# Antibody substitutions at a charged and hydrophobic site on PqqD

A surface that mixes aliphatic side chains, exposed backbone and charges of both signs poses a difficult chemical problem: a binder must cover the nonpolar atoms while compensating the polar groups it strips of water. Such a site is found on the pyrroloquinoline quinone biosynthesis peptide chaperone PqqD from Actinomycetes, here the target of an antibody Fv.

Target sequence: MTRPVLRRGVRLTYDRTRKTHVLLFPEGVLVPNPTAAAVLDLCDGASTVDDIAASLRKRYTGVQVGEVRDVLKRLTERRVVEWT

Starting Fv: VH: QITLKESGPTLVKPTQTLTLTCTVSGFSLFPSSINWIRQPPGKALEWLGVIDSSGKPDYNAAFMSRLTITKDNSKNQVVLTMNNMDPVDTATYYCARQDQLLQLKAFEYWGQGTLVTVSS VL: DIQMTQSPSSLSASVGDRVTITCKASQDISDDLAWYQQKPGKAPKLLIYDASSRNTGVPDRFSGSGYGTDFTFTISSLQPEDIATYFCQQSNSYPWTFGQGTKLEIK

Predicted complex (target, then binder):
């Protein structure tokens, strides 16, 4: 289980009213910070943590795989992310 | 899993200094903010202050003159120090955390709490 | 500081009842309101954030509503395990402040 994906029933979408991306749950809405949003956008169920870090390095400097793993661990604990 | 645990329980005498340590496990302290909140017996919770991920504290003005919060990332610990304790400061003290990745404006994770008794 | 006033201070109800608790803020806090459950000897548990959003893992019998100054928390069908004190908390401005709580008992 090395490939993160949004948990079933969770969606990341653009909210025109808030003018930002939001996470939609059956029970509510949360607004991810820029770090969480960037990581979540790459959680396609086909990319490993290393793949996600490599993709982020195209846009940001200093991206460490350990930091990406920590973000994904926290998002998994919040039941936003699951692993395939 | 995420856990927070306060040191104690603690008995202090009036005028003495209280020191409490919050130990965090199952979660990297970086990047996180840790809050201290207390609950006097049978009364409402009171927010005492927070220390952010950079180590910058912010205190409730009502406690500011006698309150210090510091953190040690290498030990996964946050330390509360409150000077000049009085019997009215008797309460259960909690450390608690927001979820900052999801910008939650509430306390998602709490320690079990520790009783601090201030009496002669 | 923003004062949070809850009512009622205590409430007795039967299993299956609908329970309603209110919280009023001394100034406009938008939807920056959370509801917590606290059982005796335990830390608070977050139930509702942003006035109406349920936290992860919270049963759907718990709900919240309101905007501005007047907020409502509802348990649609009271269960035996819902015996607790419930309180609101504003997060619009520091210091974050809490309501005095509503003690809920089963008849």
């Amino acid at each position: 289980m090395t490939r993160p994906v949004l948990r079933r029933g969770v969606r990341l979408t653009y909210d025109r009213t808030r003018k930002t991306h939001v996470l939609l749950f059956p029970e509510g809405v949360l607004v991810p910070n820029p770090t969480a949003a960037a990581v979540l956008d790459l959680c396609d169920g086909a990319s490993t943590v290393d793949d996600i870090a490599a993709s982020l390095r195209k846009r940001y400097t200093g991206v460490q795989v350990g930091e990406v793993r920590d973000v994904l661990k926290r998002l998994t604990e919040r039941r936003v992310v699951e692993w395939t | 899993q995420i856990t927070l645990k306060e040191s104690g329980p603690t008995l202090v005498k009036p005028t003495q200094t209280l020191t409490l340590t919050c130990t965090v496990s199952g979660f990297s302290l970086f990047p996180s903010s840790i809050n201290w909140i207390r609950q006097p017996p049978g009364k409402a919770l009171e927010w005492l202050g927070v220390i952010d991920s950079s180590g910058k504290p912010d205190y409730n003005a009502a406690f500011m003159s006698r309150l210090t919060i510091t953190k040690d990332n290498s030990k996964n610990q946050v330390v509360l120090t409150m000077n000049n304790m009085d019997p009215v400061d008797t309460a259960t003290y909690y450390c608690a955390r927001q979820d900052q990745l999801l910008q939650l404006k509430a306390f998602e994770y709490w320690g079990q709490g520790t009783l601090v008794t201030v009496s002669s | 500081d923003i004062q949070m006033t809850q009512s009622p201070s205590s409430l007795s109800a039967s299993v299956g009842d609908r329970v309603t608790i209110t919280c009023k803020a001394s100034q406009d806090i938008s939807d920056d309101l959370a509801w917590y459950q606290q059982k005796p000897g335990k830390a608070p548990k977050l139930l509702i954030y942003d006035a109406s959003s349920r936290n992860t893992g919270v049963p759907d019998r718990f709900s919240g509503s309101g905007y501005g100054t007047d907020f409502t928390f509802t348990i649609s069908s009271l269960q035996p395990e819902d015996i607790a004190t419930y309180f609101c908390q504003q997060s619009n401005s520091y210091p974050w402040t809490f309501g005095q709580g509503t003690k809920l008992e089963i008849k």

All structures and effects come from computation, and none from experiment. Numbering is sequential along each chain; antibody residues are marked heavy or light, and unmarked residues belong to PqqD. Each mutant is built on, and compared with, the best design so far, called the reference.

## Heavy D99->E

Heavy D99, in CDR-H3, lies against R78 and forms a salt bridge with it. Glutamate scores below the reference and yields no reliable pose. Since the charge is preserved, the extra methylene probably misplaces the carboxylate.

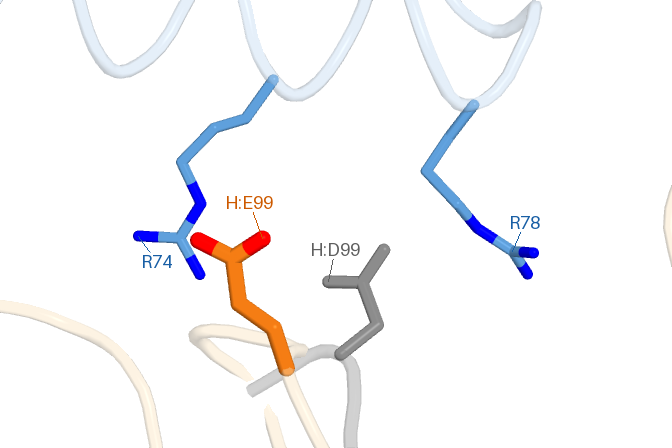
Heavy D99->E is laid onto the reference pose, with the old side chain gray, the new one orange, and target R74 and R78 blue. Each close-up shows one of several predicted models, with close polar atoms joined by dashes; the discussion ignores those that don't recur across predictions.

## Light S53->N

Light S53, in CDR-L2, grazes E27, G28 and V29. The asparagine mutant is predicted to bind worse. Its placement is uncertain, but there may be little room for an amide beside this strand.

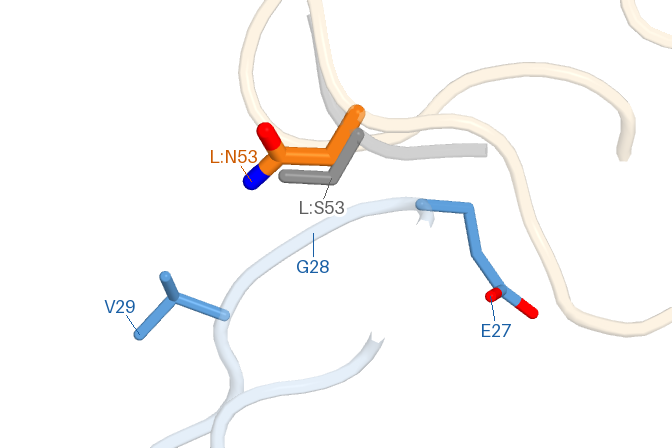
Light S53->N is shown beside E27, G28 and V29.

## Heavy F27->D + heavy D99->Y

Heavy F27 brushes R74, while heavy D99 pairs with R78. Replacing both is predicted to be damaging. No dependable structure results; loss of the salt bridge is a plausible cause, though not an isolated one.

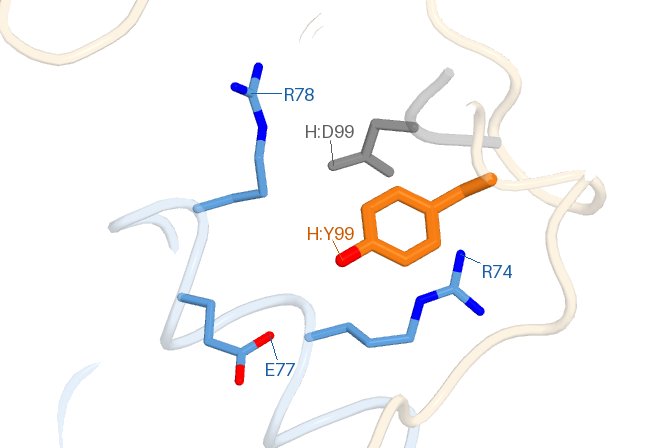
Heavy D99->Y is overlaid on the reference pose near R74, E77 and R78.

## Heavy P31->S + heavy Q100->G + heavy Q103->E + light N55->D

Heavy P31 has no steady contact, the heavy Q100 backbone hydrogen-bonds to N33, heavy Q103 bonds to the V31 and P32 backbone, and light N55 bonds to R78. The combination scores below the reference, with its pose unresolved. Glutamate cannot donate hydrogen bonds as glutamine does, and glycine may loosen the loop; either could contribute.

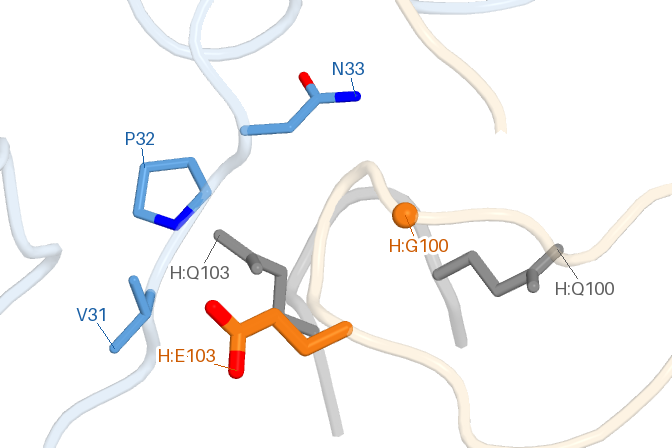
Heavy Q103->E + heavy Q100->G appear with V31, P32 and N33.

## Heavy F27->E + heavy L101->Y + light Y49->M + light N55->Q

Heavy L101 nestles among A36, V71, R74 and L75 and pairs backbones with N33. Light Y49 covers L30 and bonds to the V29 backbone, while heavy F27 skims R74 and light N55 bonds to R78. These substitutions are predicted to destabilize the complex. Without a trustworthy pose, crowding by the new tyrosine and loss of the old one's hydroxyl remain conjectures.

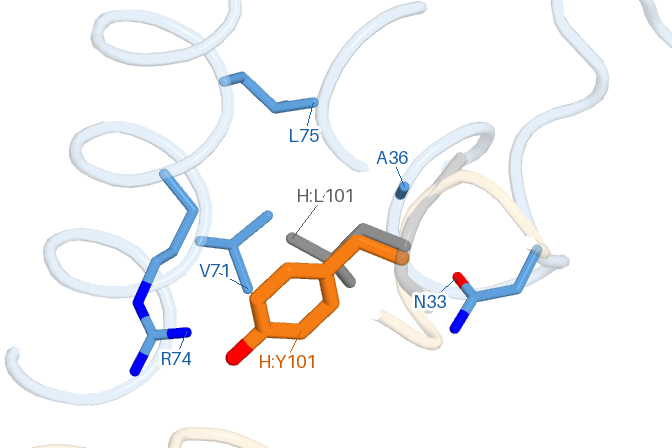
Heavy L101->Y is drawn among N33, A36, V71, R74 and L75.

## Heavy F30->R + heavy L101->N

Heavy F30 has no consistent partner, whereas heavy L101 occupies the hydrophobic patch around V71. This mutant is predicted to bind worse and cannot be placed reliably. Asparagine approaches leucine in size, but its polar amide probably suits the patch poorly.

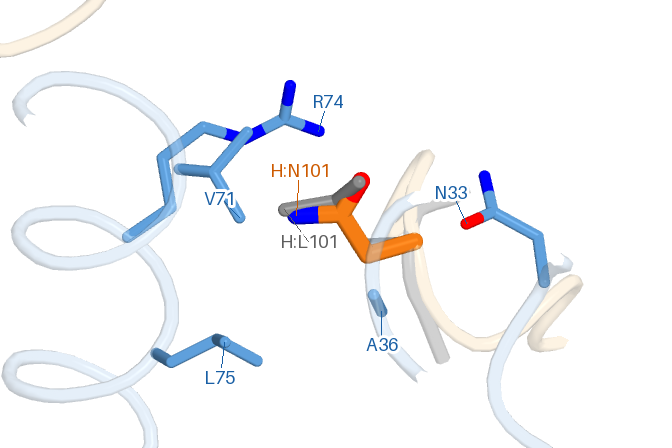
Heavy L101->N is superposed on the reference pose near A36, V71 and L75.

## Heavy E108->D

Heavy E108, at the base of CDR-H3, rests on R78 in a salt bridge. Aspartate scores far above the starting design, and this mutant becomes the reference.

The bridge persists, despite the nearby like charge of E77. CDR-H1 also engages: heavy S28 touches D70 and makes a backbone hydrogen bond to R74, and heavy F30 meets E67. The shorter acid plausibly lets the heavy chain settle closer to the helix.

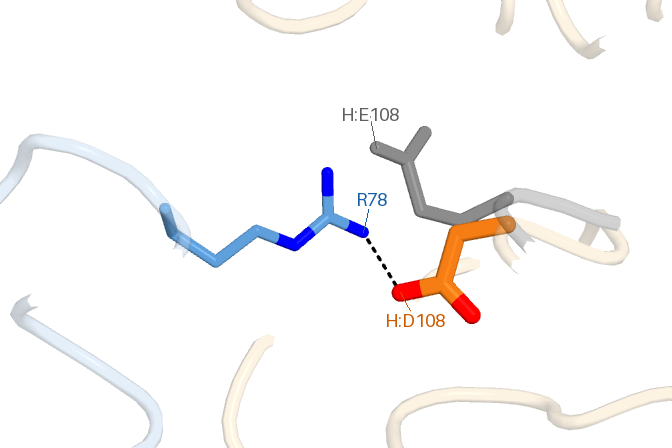
Heavy E108->D is shown with R78.

## Heavy L102->T + heavy D108->E

Heavy L102 contacts L30, P32, L75 and R78, and heavy D108 pairs with R78. The double substitution is predicted to be severely damaging. The pose shifts, threonine retains only L30, and glutamate finds no steady partner. Undoing the favorable aspartate likely explains some of the loss, and reduced hydrophobic packing may add to it.

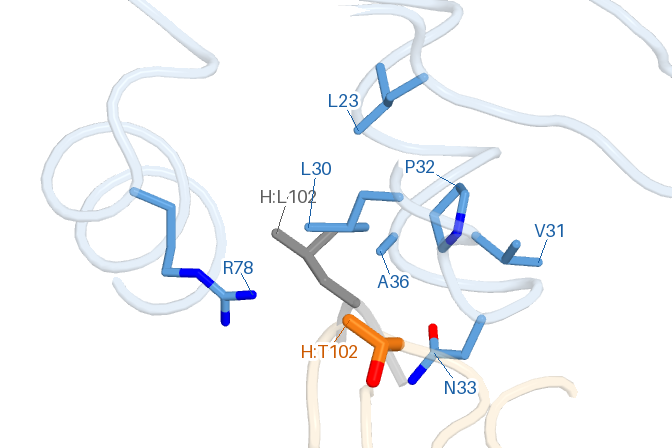
Heavy L102->T appears with target residues including L30, P32 and R78.

## Heavy D99->G + heavy D108->F + heavy Y109->S + light S53->I

Heavy D99 now bridges R74 and R78, heavy D108 bridges R78, and heavy Y109 grazes E77. Light S53 sits against G28 and bonds to the V29 backbone. The mutant scores far below the reference and has no credible pose. Removing two carboxylates and the serine hydroxyl probably leaves both arginines and the strand short of partners.

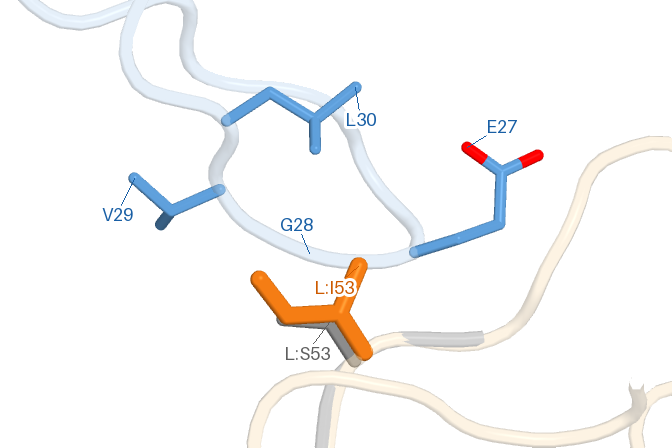
Light S53->I is laid onto the reference pose beside E27, G28, V29 and L30.

## Heavy S28->I + heavy F30->Y + heavy L102->S + light S53->T

Heavy S28 contacts D70 and R74, heavy F30 touches E67, heavy L102 covers the patch around L30, and light S53 bonds to V29. Much worse binding is predicted. The geometry is uncertain, but serine, like threonine, may be too small and polar to replace the leucine.

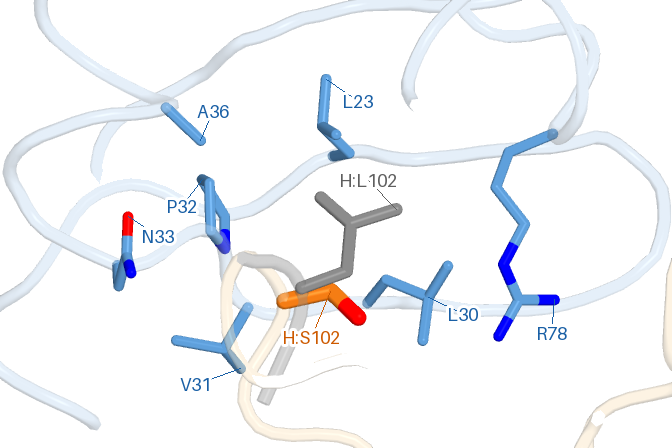
Heavy L102->S is overlaid on the reference pose near L30, P32 and R78.

## Heavy F27->Q + heavy D99->W + heavy L101->Y + light R54->H

Heavy F27 skims R74, heavy D99 bridges both arginines, heavy L101 touches A36, V71 and R74, and light R54 pairs backbones with E27. Together the substitutions are predicted to destabilize the complex greatly. No reliable pose emerges; two bulky rings and a lost charge in CDR-H3 are plausible causes.

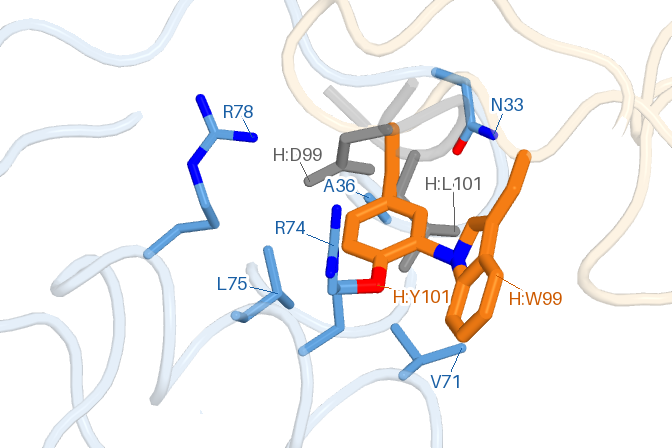
Heavy L101->Y + heavy D99->W are shown near A36, V71, R74 and R78.

## Heavy S28->Y + heavy F30->R

Heavy S28 touches D70 and bonds to R74, while heavy F30 rests on E67. This pair scores below the reference. Tyrosine keeps D70 but loses the hydrogen bond, arginine finds no lasting contact, and heavy R97 and heavy D99 no longer lie against R74. The fit around that arginine seems to loosen.

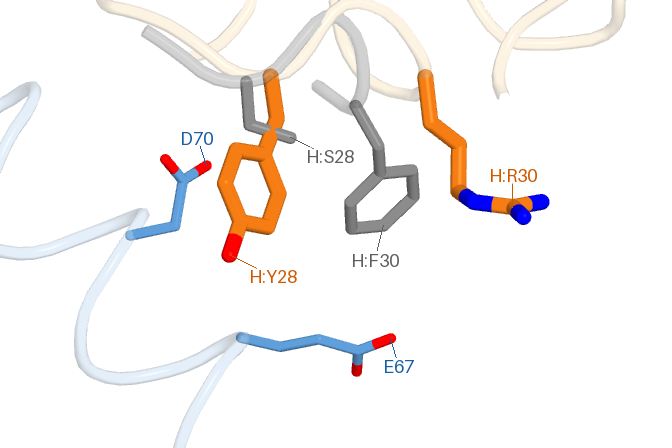
Heavy S28->Y + heavy F30->R appear with E67 and D70.

## Light S53->A + light R54->K

Light S53 and light R54 hydrogen-bond to the backbone of V29 and E27, respectively. The mutant is predicted to bind far worse. Alanine only brushes E27, lysine has no steady contact, and light Y49 loses its bond to V29. The serine hydroxyl may hold this whole segment against the strand.

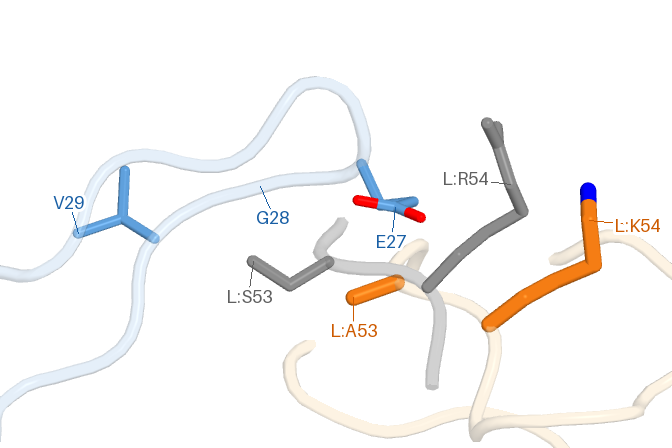
Light S53->A + light R54->K are drawn with E27, G28 and V29.

## Light R54->K + light N55->E

Light R54 lies against E27, sharing a backbone hydrogen bond, and light N55 bonds to R78. The substitutions are predicted to be advantageous, and both enter the reference.

Lysine keeps the backbone bond and adds a salt bridge to E27, glutamate bridges R78, and the heavy P31 backbone gains a bond to R74. Better charge pairing is the likely reason. Lysine is evidently accommodated here, which suggests that alanine was the previous mutant's liability.

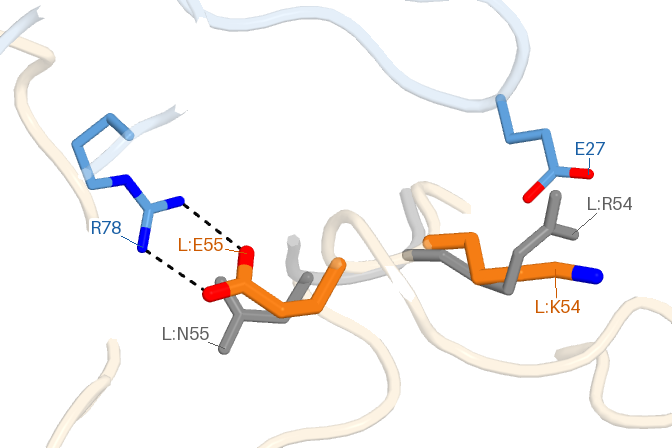
Light R54->K + light N55->E are shown with E27 and R78.

## Heavy F30->K + heavy P31->Y + heavy S53->D + light K54->R

Heavy F30 now only grazes E67, D70 and V71, heavy P31 contacts R74, heavy S53 has no steady partner, and light K54 bridges E27. The mutant scores above the reference and replaces it.

Heavy K30 forms a salt bridge with E67, and heavy Y31 covers V71 while retaining the backbone bond to R74. Either could explain the gain, although neither is tested alone. Heavy D53 makes no steady contact, and light R54 keeps the backbone bond to E27 without the salt bridge.

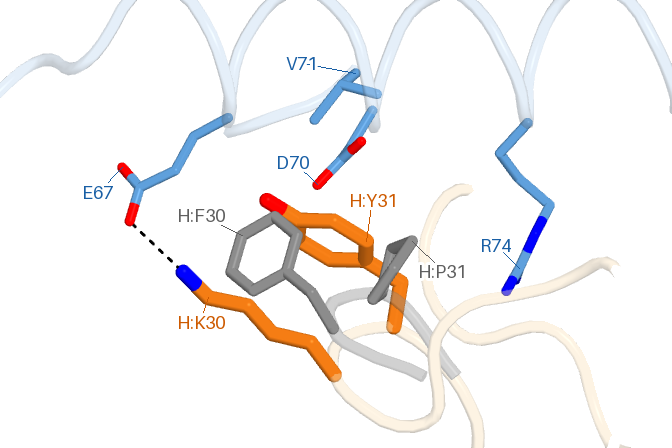
Heavy P31->Y + heavy F30->K appear with E67, D70, V71 and R74.

## Heavy S32->A + heavy D108->K

Heavy S32 hydrogen-bonds to R74, and heavy D108 bridges R78. Replacing them is predicted to be highly damaging, and the pose becomes uncertain. Lysine probably repels R78, while alanine removes a partner of R74.

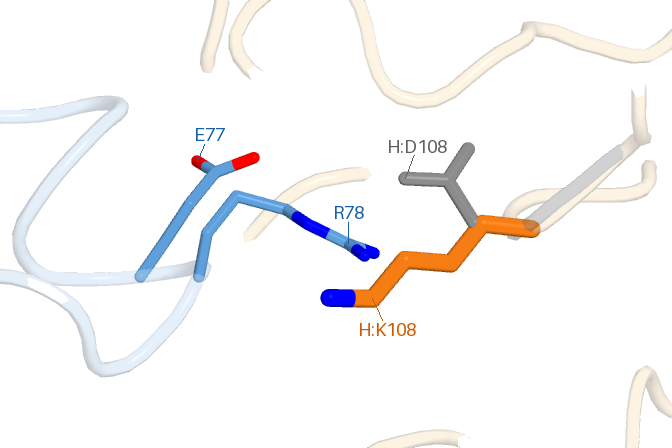
Heavy D108->K is laid onto the reference pose beside E77 and R78.

## What the predictions favor at this site

The best design carries heavy F30->K + heavy P31->Y + heavy S53->D + heavy E108->D + light N55->E. It scores far above the start, with a confidently modelled interface.

Final Fv: VH: QITLKESGPTLVKPTQTLTLTCTVSGFSLKYSSINWIRQPPGKALEWLGVIDDSGKPDYNAAFMSRLTITKDNSKNQVVLTMNNMDPVDTATYYCARQDQLLQLKAFDYWGQGTLVTVSS VL: DIQMTQSPSSLSASVGDRVTITCKASQDISDDLAWYQQKPGKAPKLLIYDASSRETGVPDRFSGSGYGTDFTFTISSLQPEDIATYFCQQSNSYPWTFGQGTKLEIK

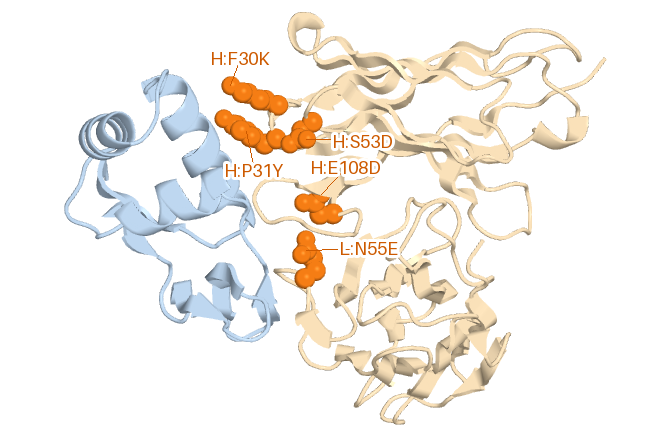
The final complex shows PqqD in pale blue and the Fv in pale orange, with side chains that differ from the start as orange spheres.

The predictions favor an aliphatic center, heavy L101 and heavy L102, bordered by hydrogen bonds to the target backbone from heavy Q103, light S53 and light R54. Acids meet the target arginines: heavy D99 at R74, and heavy D108 and light E55 at R78. Length matters as well as charge, since single substitutions favor aspartate over glutamate at both heavy positions. In CDR-H1, lysine facing E67 and tyrosine over V71 are favored as part of a combination, alongside serines at heavy 28 and 32.

The predictions argue against replacing light S53 and, on evidence from combined substitutions, against polar or bulky aromatic replacements for the central leucines and against removing or reversing the negative charges facing R74 and R78.